The target is a bacterial tRNA-specific adenosine deaminase, an enzyme that converts adenosine to inosine in tRNA. The site is a largely helical surface, with a hydrophobic patch bordered by glutamates and with loops alongside. All structures and outcomes here are computed, and none has been checked by experiment.

Target sequence: MDPSDYPHFMELALREAQLAFEENEVPVGAVVVFENKVIGRGHNRTIALADATAHAEIIALSAAYGHFSDWRLEDCYLFSTLEPCVMCSGAAVLSRIRTIVYGASDPKFGGCGSIFTIPSETKLNHRCEIVRGVCEEEVAALMKLFFQQVRQNKSKVN

Starting binder, an 84-residue miniprotein: QAASRRALIALLFAFVRLVRAKRESGGEGLEEEIDRLMAQFLAQTEDDNPSRAERYRAFFERIRENGGDPYDPDDPDYDDYPDF

Here is the predicted structure of the unmutated complex.
């Protein structure tokens, strides 16, 4: 994939993040891309599904497995608005994702450079390329707006 | 509600992109449009509480001052990121 196409696919992940925002979920979105086509998409649904693992990346990867009828997503790109956590970084490695592209870093749970760099670990049997900072400012602004509104709704009672 | 939140996000993205464009070009003519987008956002929140309106203004001013940097460890909102 040409890196000049990364903003286009991150915009599609941002549309998923907007759906999470509208559902009062932490606004993280993801898409899986093969040969310049989206083959899986998802957004955060941990509250809606009562499932701590219902992250955007996991949902997008799961949808992509159905496209190939296989767990191996070779030559696929994972776009995630927020840096994938430890769990999702490991899922990308298990899925044989070629490249992980993300917008904003996650200093609390980030598995792609902030806390750990799981996709670069040479002792694992697969490594993903990591590209960071694509649409970073839009991603972080959306995250900050979400938490600003959560705080304002809590103070509304007073 | 969903339509109202969608409109707010669109204004937020337009604001962020314009602040970035001003930073990269040094453009003097962008300040009026940036101010207009912030005013439109505040009007669409329909929040009459002066304290909440001031927090939204502070939020936008932080974005403007940081050059649209979405991530700053010194930001008072830094610790509000979710515990997944």
């Amino acid at each position: 994939m040409d890196p000049s196409d990364y903003p286009h696919f991150m915009e599609l992940a941002l549309r998923e993040a907007q759906l999470a925002f509208e559902e009062n979920e932490v606004p993280v979105g993801a898409v899986v891309v093969f040969e310049n086509k989206v083959i899986g998409r998802g957004h955060n649904r941990t509250i809606a599904l009562a499932d701590a693992t219902a992250h955007a990346e996991i949902i997008a990867l799961s949808a992509a497995y159905g496209h190939f009828s296989d767990w191996r997503l070779e030559d696929c790109y994972l776009f995630s608005t927020l840096e994938p956590c430890v769990m999702c970084s490991g899922a990308a490695v298990l899925s044989r994702i070629r490249t992980i592209v993300y917008g904003a870093s996650d200093p609390k749970f980030g598995g792609c450079g902030s806390i750990f760099t799981i996709p670069s670990e040479t002792k694992l049997n697969h490594r993903c390329e990591i590209v960071r900072g694509v649409c970073e400012e839009e991603v972080a602004a959306l995250m900050k707006l979400f938490f600003q509104q959560v705080r304002q709704n809590k103070s509304k009672v007073n | 509600q969903a339509a109202s939140r969608r409109a707010l996000i669109a204004l937020l993205f337009a604001f962020v992109r314009l602040v970035r464009a001003k930073r990269e070009s040094g453009g003097e003519g962008l300040e009026e449009e940036i101010d207009r987008l912030m005013a439109q956002f505040l009007a669409q929140t329909e929040d009459d509480n002066p304290s909440r309106a001031e927090r939204y203004r502070a939020f936008f001013e932080r974005i403007r001052e940081n050059g649209g940097d979405p991530y700053d460890p010194d930001d008072p909102d830094y610790d509000d990121y979710p515990d997944f």

The binder's first helix lies across the target's Phe21, Leu142 and Leu145, pairing arginines with nearby glutamates. Its third helix meets the stretch from Lys144 to Gln152, and its tail runs past Pro107, Phe147 and Arg151. Every swap is in the binder, and each mutant is compared with the template, meaning the best design so far.

Following Leu12→Phe and Phe59→Trp, the complex is predicted to be far less stable. In the template, both positions pack against the target's Leu145, with Leu12 also on Ala141 and Phe59 on Lys144. Enlarging both may crowd that spot, but the mutant has no reliable pose to inspect.

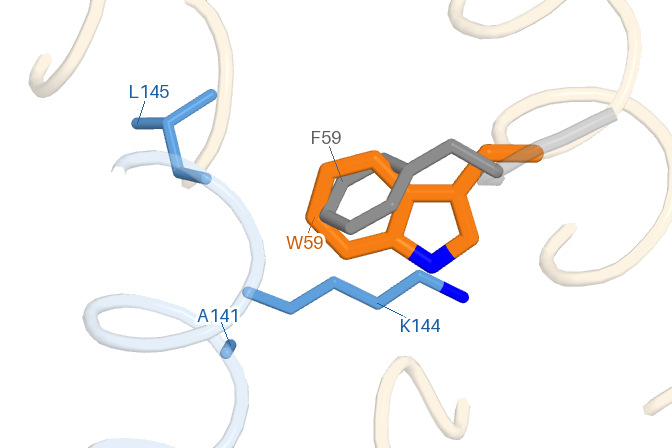
Phe59→Trp beside the target's Ala141, Lys144 and Leu145, with the old side chain gray, the new one orange and target residues blue. Throughout, dashed lines are the polar contacts of just the one model drawn; the discussion ignores those that don't recur across predictions.

Together, Arg17→Tyr and Asp75→Glu appear to disfavor binding in the model. Arg17 forms salt bridges with the target's Glu11 and Glu138, whereas the neutral tyrosine finds no lasting contact. Glu75 switches from the target's Lys144 to Arg151, which loses its bridge to the binder's Asp77. Either rearrangement could be costly.

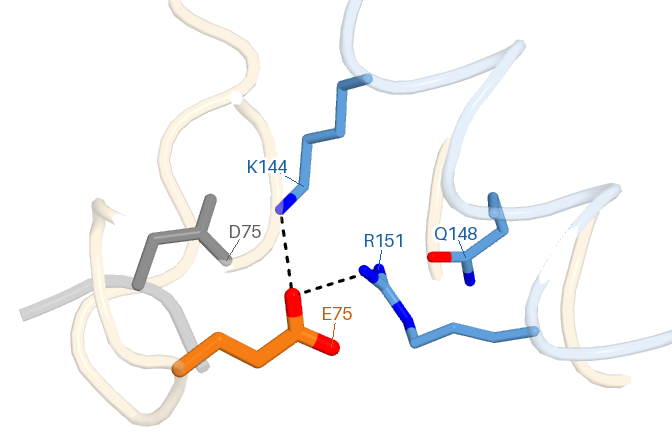
Asp75→Glu near the target's Lys144, Gln148 and Arg151.

For Leu12→Arg with Asp83→Leu, the predicted verdict is strongly detrimental. No dependable pose emerges. Asp83 only grazes the target's Lys108 and Phe109, so I would suspect the charge introduced at position 12, facing the nonpolar Ala141 and Leu145.

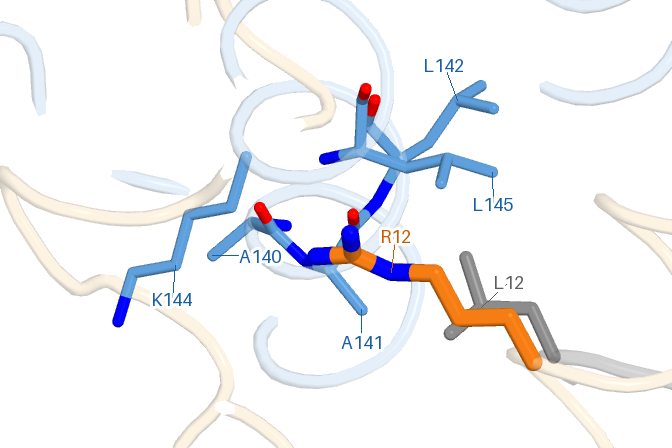
Leu12→Arg overlaid on the template's pose, near the target's Ala141, Leu142 and Leu145.

After Arg52→Lys and Tyr81→Phe, the modelled complex is about equally stable. Lys52 still rests on the target's Gln152, but loses a backbone hydrogen bond and sits near the like-charged Lys156. Phe81 keeps the target's Pro107 and the backbone bond to Lys108 while trading Met143 for Leu82, so the hydroxyl seems dispensable. The template stays.

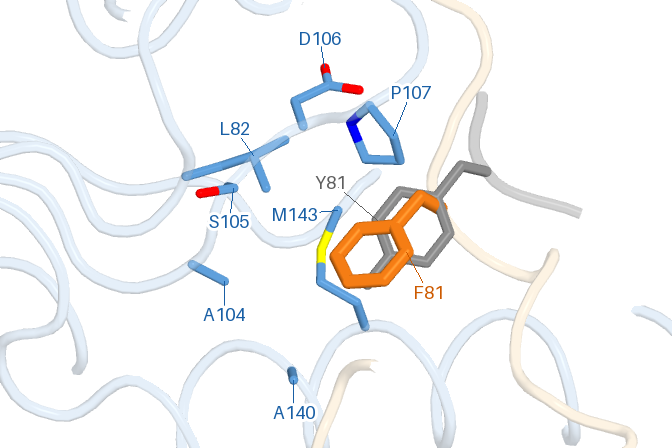
Tyr81→Phe among the target's Leu82, Pro107 and Met143.

As a pair, Arg20→Met and Asp80→Glu are predicted to disfavor binding heavily. Methionine cannot replace Arg20's salt bridges to the target's Glu137 and Glu138. Glu80 keeps the charge with which Asp80 engages the target's Arg151, but is longer. The lost positive charge is the likelier cause, though there is no trustworthy pose to check.

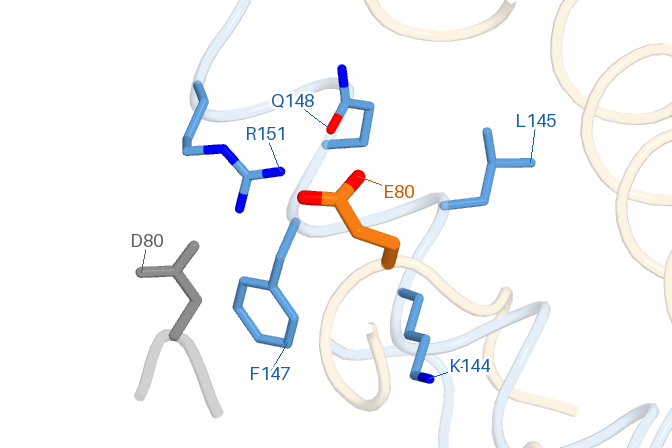
Asp80→Glu overlaid on the template's pose, near the target's Phe147 and Arg151.

The computed verdict on Leu12→Phe with Phe13→Tyr is detrimental. Phe12 keeps the target's Ala141 and Leu145. Tyr13 hydrogen-bonds to the backbone of the target's Glu138, but leaves Leu142 for Ala141. The binder's Val16 and Arg17 also lose their hold on Glu138, suggesting that the added bulk unsettles this part of the helix.

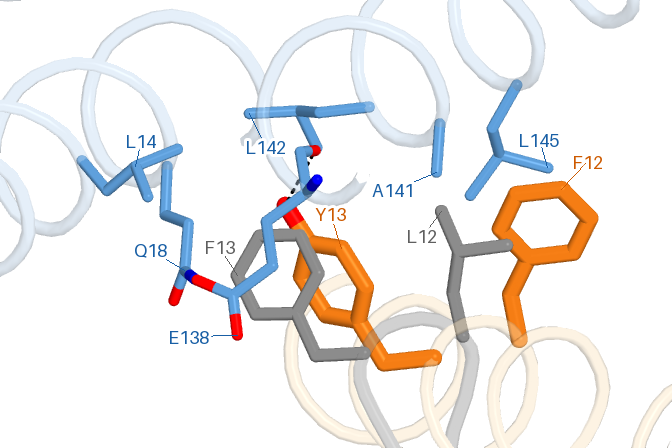
Phe13→Tyr and Leu12→Phe against the target's Glu138, Ala141, Leu142 and Leu145.

With Tyr71→Phe, predicted stability is essentially unchanged. The ring's contacts spread from the target's Pro107 to include Leu82, Asp106 and Phe147, while the binder's Pro82 loses Met143. The extra packing brings no clear benefit, and the swap is not kept.

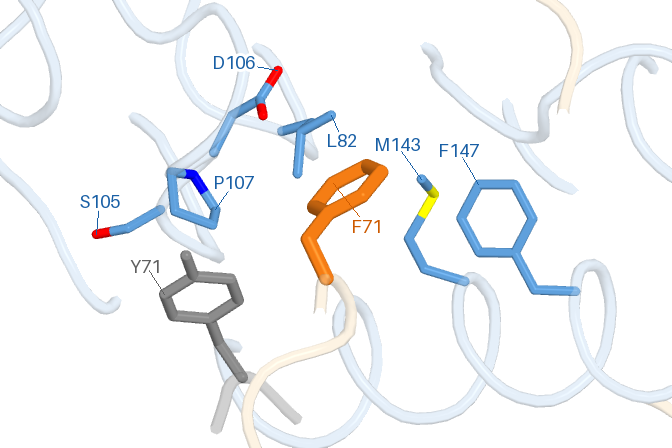
Tyr71→Phe near the target's Leu82, Asp106, Pro107 and Phe147, with the old binder overlaid on the new pose.

Taken together, Ile9→Ser and Phe84→Tyr appear to favor binding in the prediction. Ser9 still touches the target's Gln18 and Phe21, gives up Leu142 and adds a hydrogen bond to Gln18. The binder's Leu12 now reaches Leu142, perhaps because the helix can settle closer. Tyr84 keeps the target's Val26 and His55 and adds Leu82 and Phe109. Either swap could be responsible, and both enter the template.

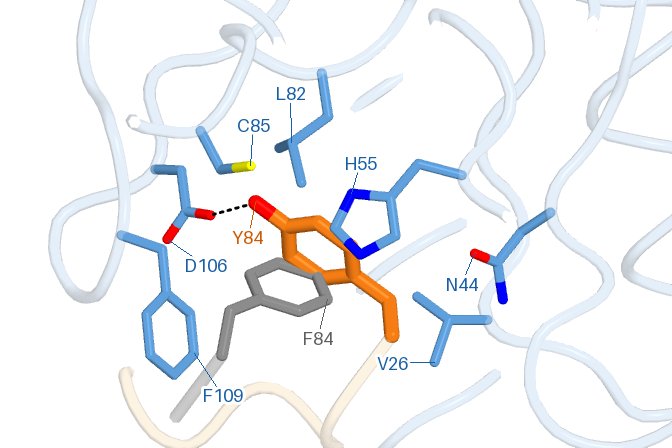
Phe84→Tyr among the target's Val26, His55, Leu82 and Phe109, with the old binder overlaid on the new pose.

Arg52→Asn comes out as beneficial in the model. In this template, Arg52 bonds to the target's Gln152 through a backbone hydrogen bond, but also puts its charge against Lys156. The short, neutral asparagine loses that bond yet still packs on Gln152. Relief of repulsion is a plausible explanation, and fits the lack of gain with lysine. Asn52 is carried forward.

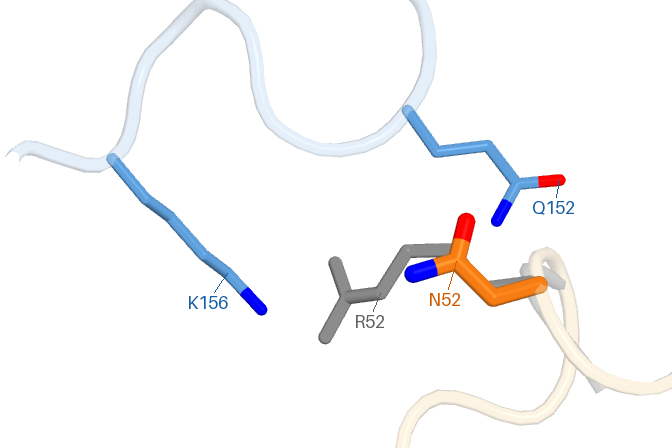
Arg52→Asn beside the target's Gln152 and Lys156.

Following Tyr56→Phe and Pro70→Trp, the complex is expected to be about as stable as before. Phe56 keeps the target's Leu145 but loses the hydrogen bonds to Gln149 and Gln152. Pro70 covers the target's Ala140, Ala141 and Lys144, while tryptophan extends to Leu82, Met143, Phe147 and the Ser105 backbone. Gains and losses may cancel, and neither swap is kept.

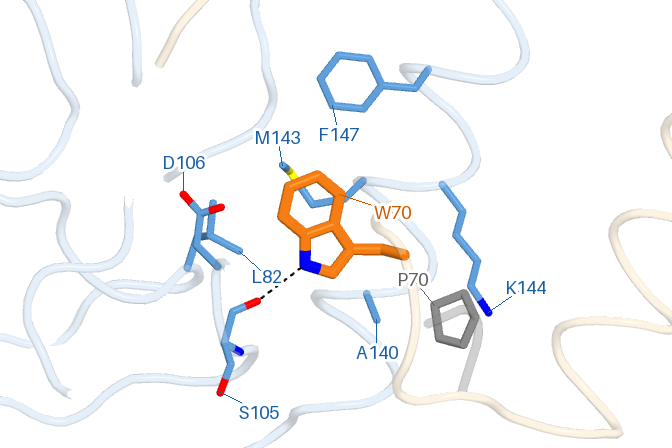
Pro70→Trp near the target's Leu82, Ser105, Met143 and Phe147, with the old binder overlaid on the new pose.

In combination, Ser9→Tyr and Pro70→Trp are predicted to disfavor binding. Tyr9 trades the hydrogen bond to the target's Gln18 for one to Glu22 and reaches Leu142 and Leu145, while Trp70 again extends to Leu82 and Met143. However, the pose shifts, and the binder's Arg5 loses Phe21 and its bond to Asn24. The large ring at position 9 may be displacing its neighbor.

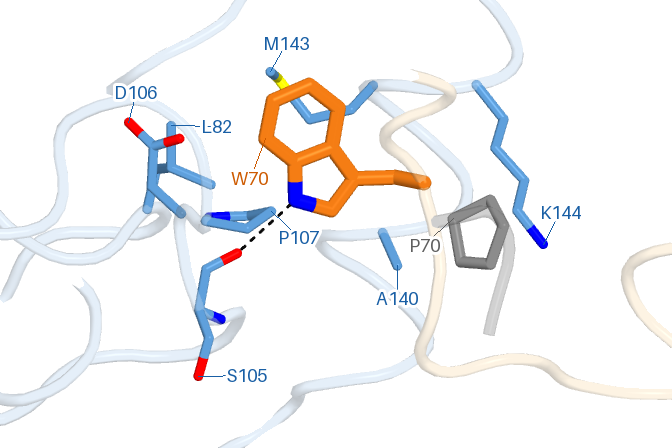
Pro70→Trp near the target's Leu82, Ser105, Met143 and Lys144, with the old binder overlaid on the new pose.

For Ser9→Gln with Tyr78→Met, the modelled verdict is severely detrimental. Gln9 reaches the target's Leu142 but loses the Gln18 hydrogen bond, while the binder's Leu12 comes off Leu142 and Arg5 loosens. Met78 exchanges packing on the target's Pro107 for a backbone bond to Lys108. This again hints that position 9 prefers something small, though the contacts hardly explain so large a drop.

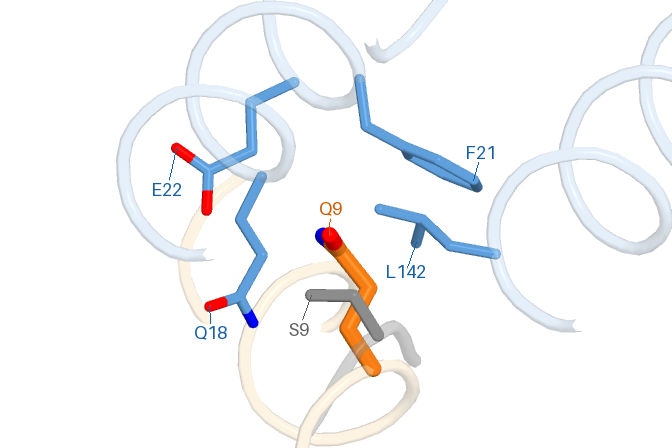
Ser9→Gln among the target's Gln18, Phe21, Glu22 and Leu142.

After Phe59→Trp and Asp69→Ala, the predicted complex is about equally stable. Trp59 keeps the target's Lys144 and Leu145 and adds Ala141, while position 69 scarcely touches the target either way. Since tryptophan is tolerated here, the first mutant's trouble may lie in Phe12 or in enlarging both residues at once. The template is unchanged.

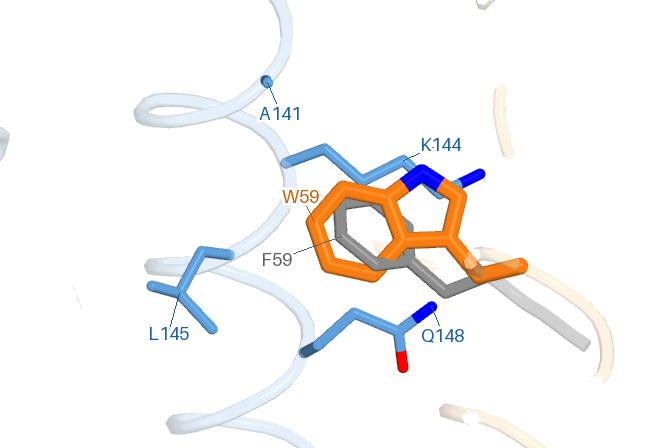
Phe59→Trp against the target's Ala141, Lys144 and Leu145.

Taken on its own, Arg5→Thr appears to disfavor modelled binding. Arg5 hydrogen-bonds to the target's Asn24, Gln149 and Phe21 backbone. Threonine still packs on Phe21 and Glu22 but makes none of those bonds, presumably because it lacks arginine's reach and multiple donors.

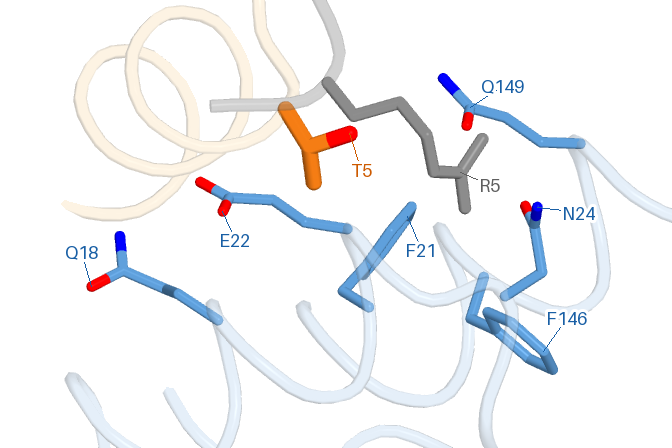
Arg5→Thr near the target's Phe21, Glu22, Asn24 and Gln149.

The predicted verdict on Tyr56→Thr is detrimental. Tyr56 packs on the target's Leu145 and hydrogen-bonds to Gln149 and Gln152. Threonine bonds to Gln148 and Gln152 but loses the packing. Since Phe56 is tolerated, albeit alongside Trp70, the ring probably matters more than the hydroxyl.

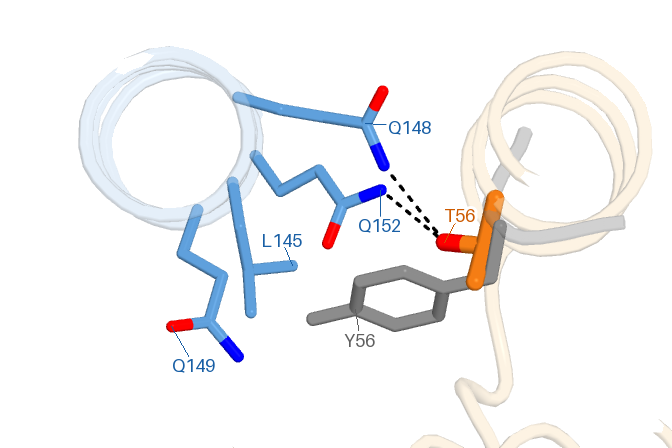
Tyr56→Thr beside the target's Leu145, Gln148, Gln149 and Gln152.

Following Asp77→Thr and Tyr81→His, the complex is predicted to be more stable. Thr77 trades a salt bridge with the target's Arg151 for a backbone hydrogen bond to Lys144. His81 keeps the target's Phe147 but leaves Lys108 and Met143 for Val150 and Lys154, and the binder's Tyr78 gains Leu82 and the Ser105 backbone. The tail seems to reseat, so neither swap gets sole credit. Both are kept.

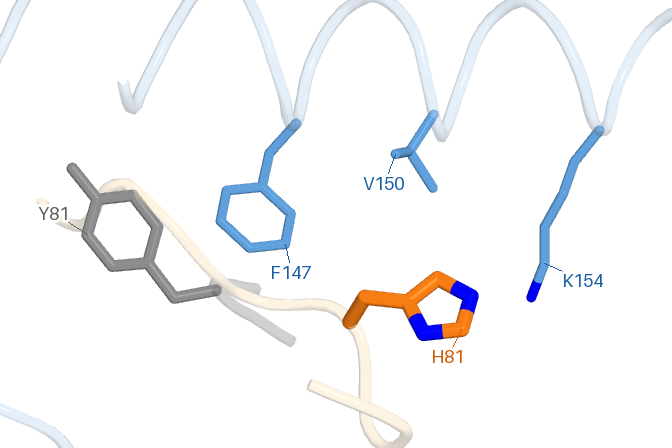
Tyr81→His near the target's Phe147, Val150 and Lys154, with the old binder overlaid on the new pose.

The best design overall carries Ile9→Ser, Arg52→Asn, Asp77→Thr, Tyr81→His and Phe84→Tyr. It is predicted to bind far better than the start, with a confidently modelled interface.

Final sequence: QAASRRALSALLFAFVRLVRAKRESGGEGLEEEIDRLMAQFLAQTEDDNPSNAERYRAFFERIRENGGDPYDPDDPTYDDHPDY

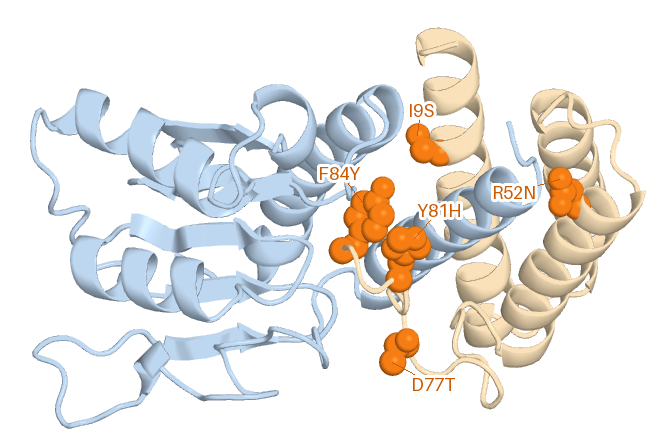
The final complex, with the target pale blue, the binder pale orange and side chains that differ from the start as orange spheres.

For this target, the predictions favor a hydrophobic center made of the binder's Leu12, Phe13 and aromatics at 56 and 59, covering the target's Ala141, Leu142 and Leu145. Around it, they favor Arg5 for its hydrogen bonds, a small polar residue at 9 facing the target's Gln18, arginines at 17 and 20 facing its glutamates, and a neutral residue at 52 near its Lys156. In the favored tail, the binder's Asp75 and Asp80 pair with the target's Arg151, while His81 and Tyr84 cover its Phe147 and Val150.

Avoid shortening positions 5 or 56, or restoring positive charge at 52. Bulk at 9, bulk or charge at 12, and loss of the arginines at 17 or 20 also look unfavorable, although that evidence comes from paired swaps. Extra contacts alone, as at 70 and 71, do not guarantee a predicted gain.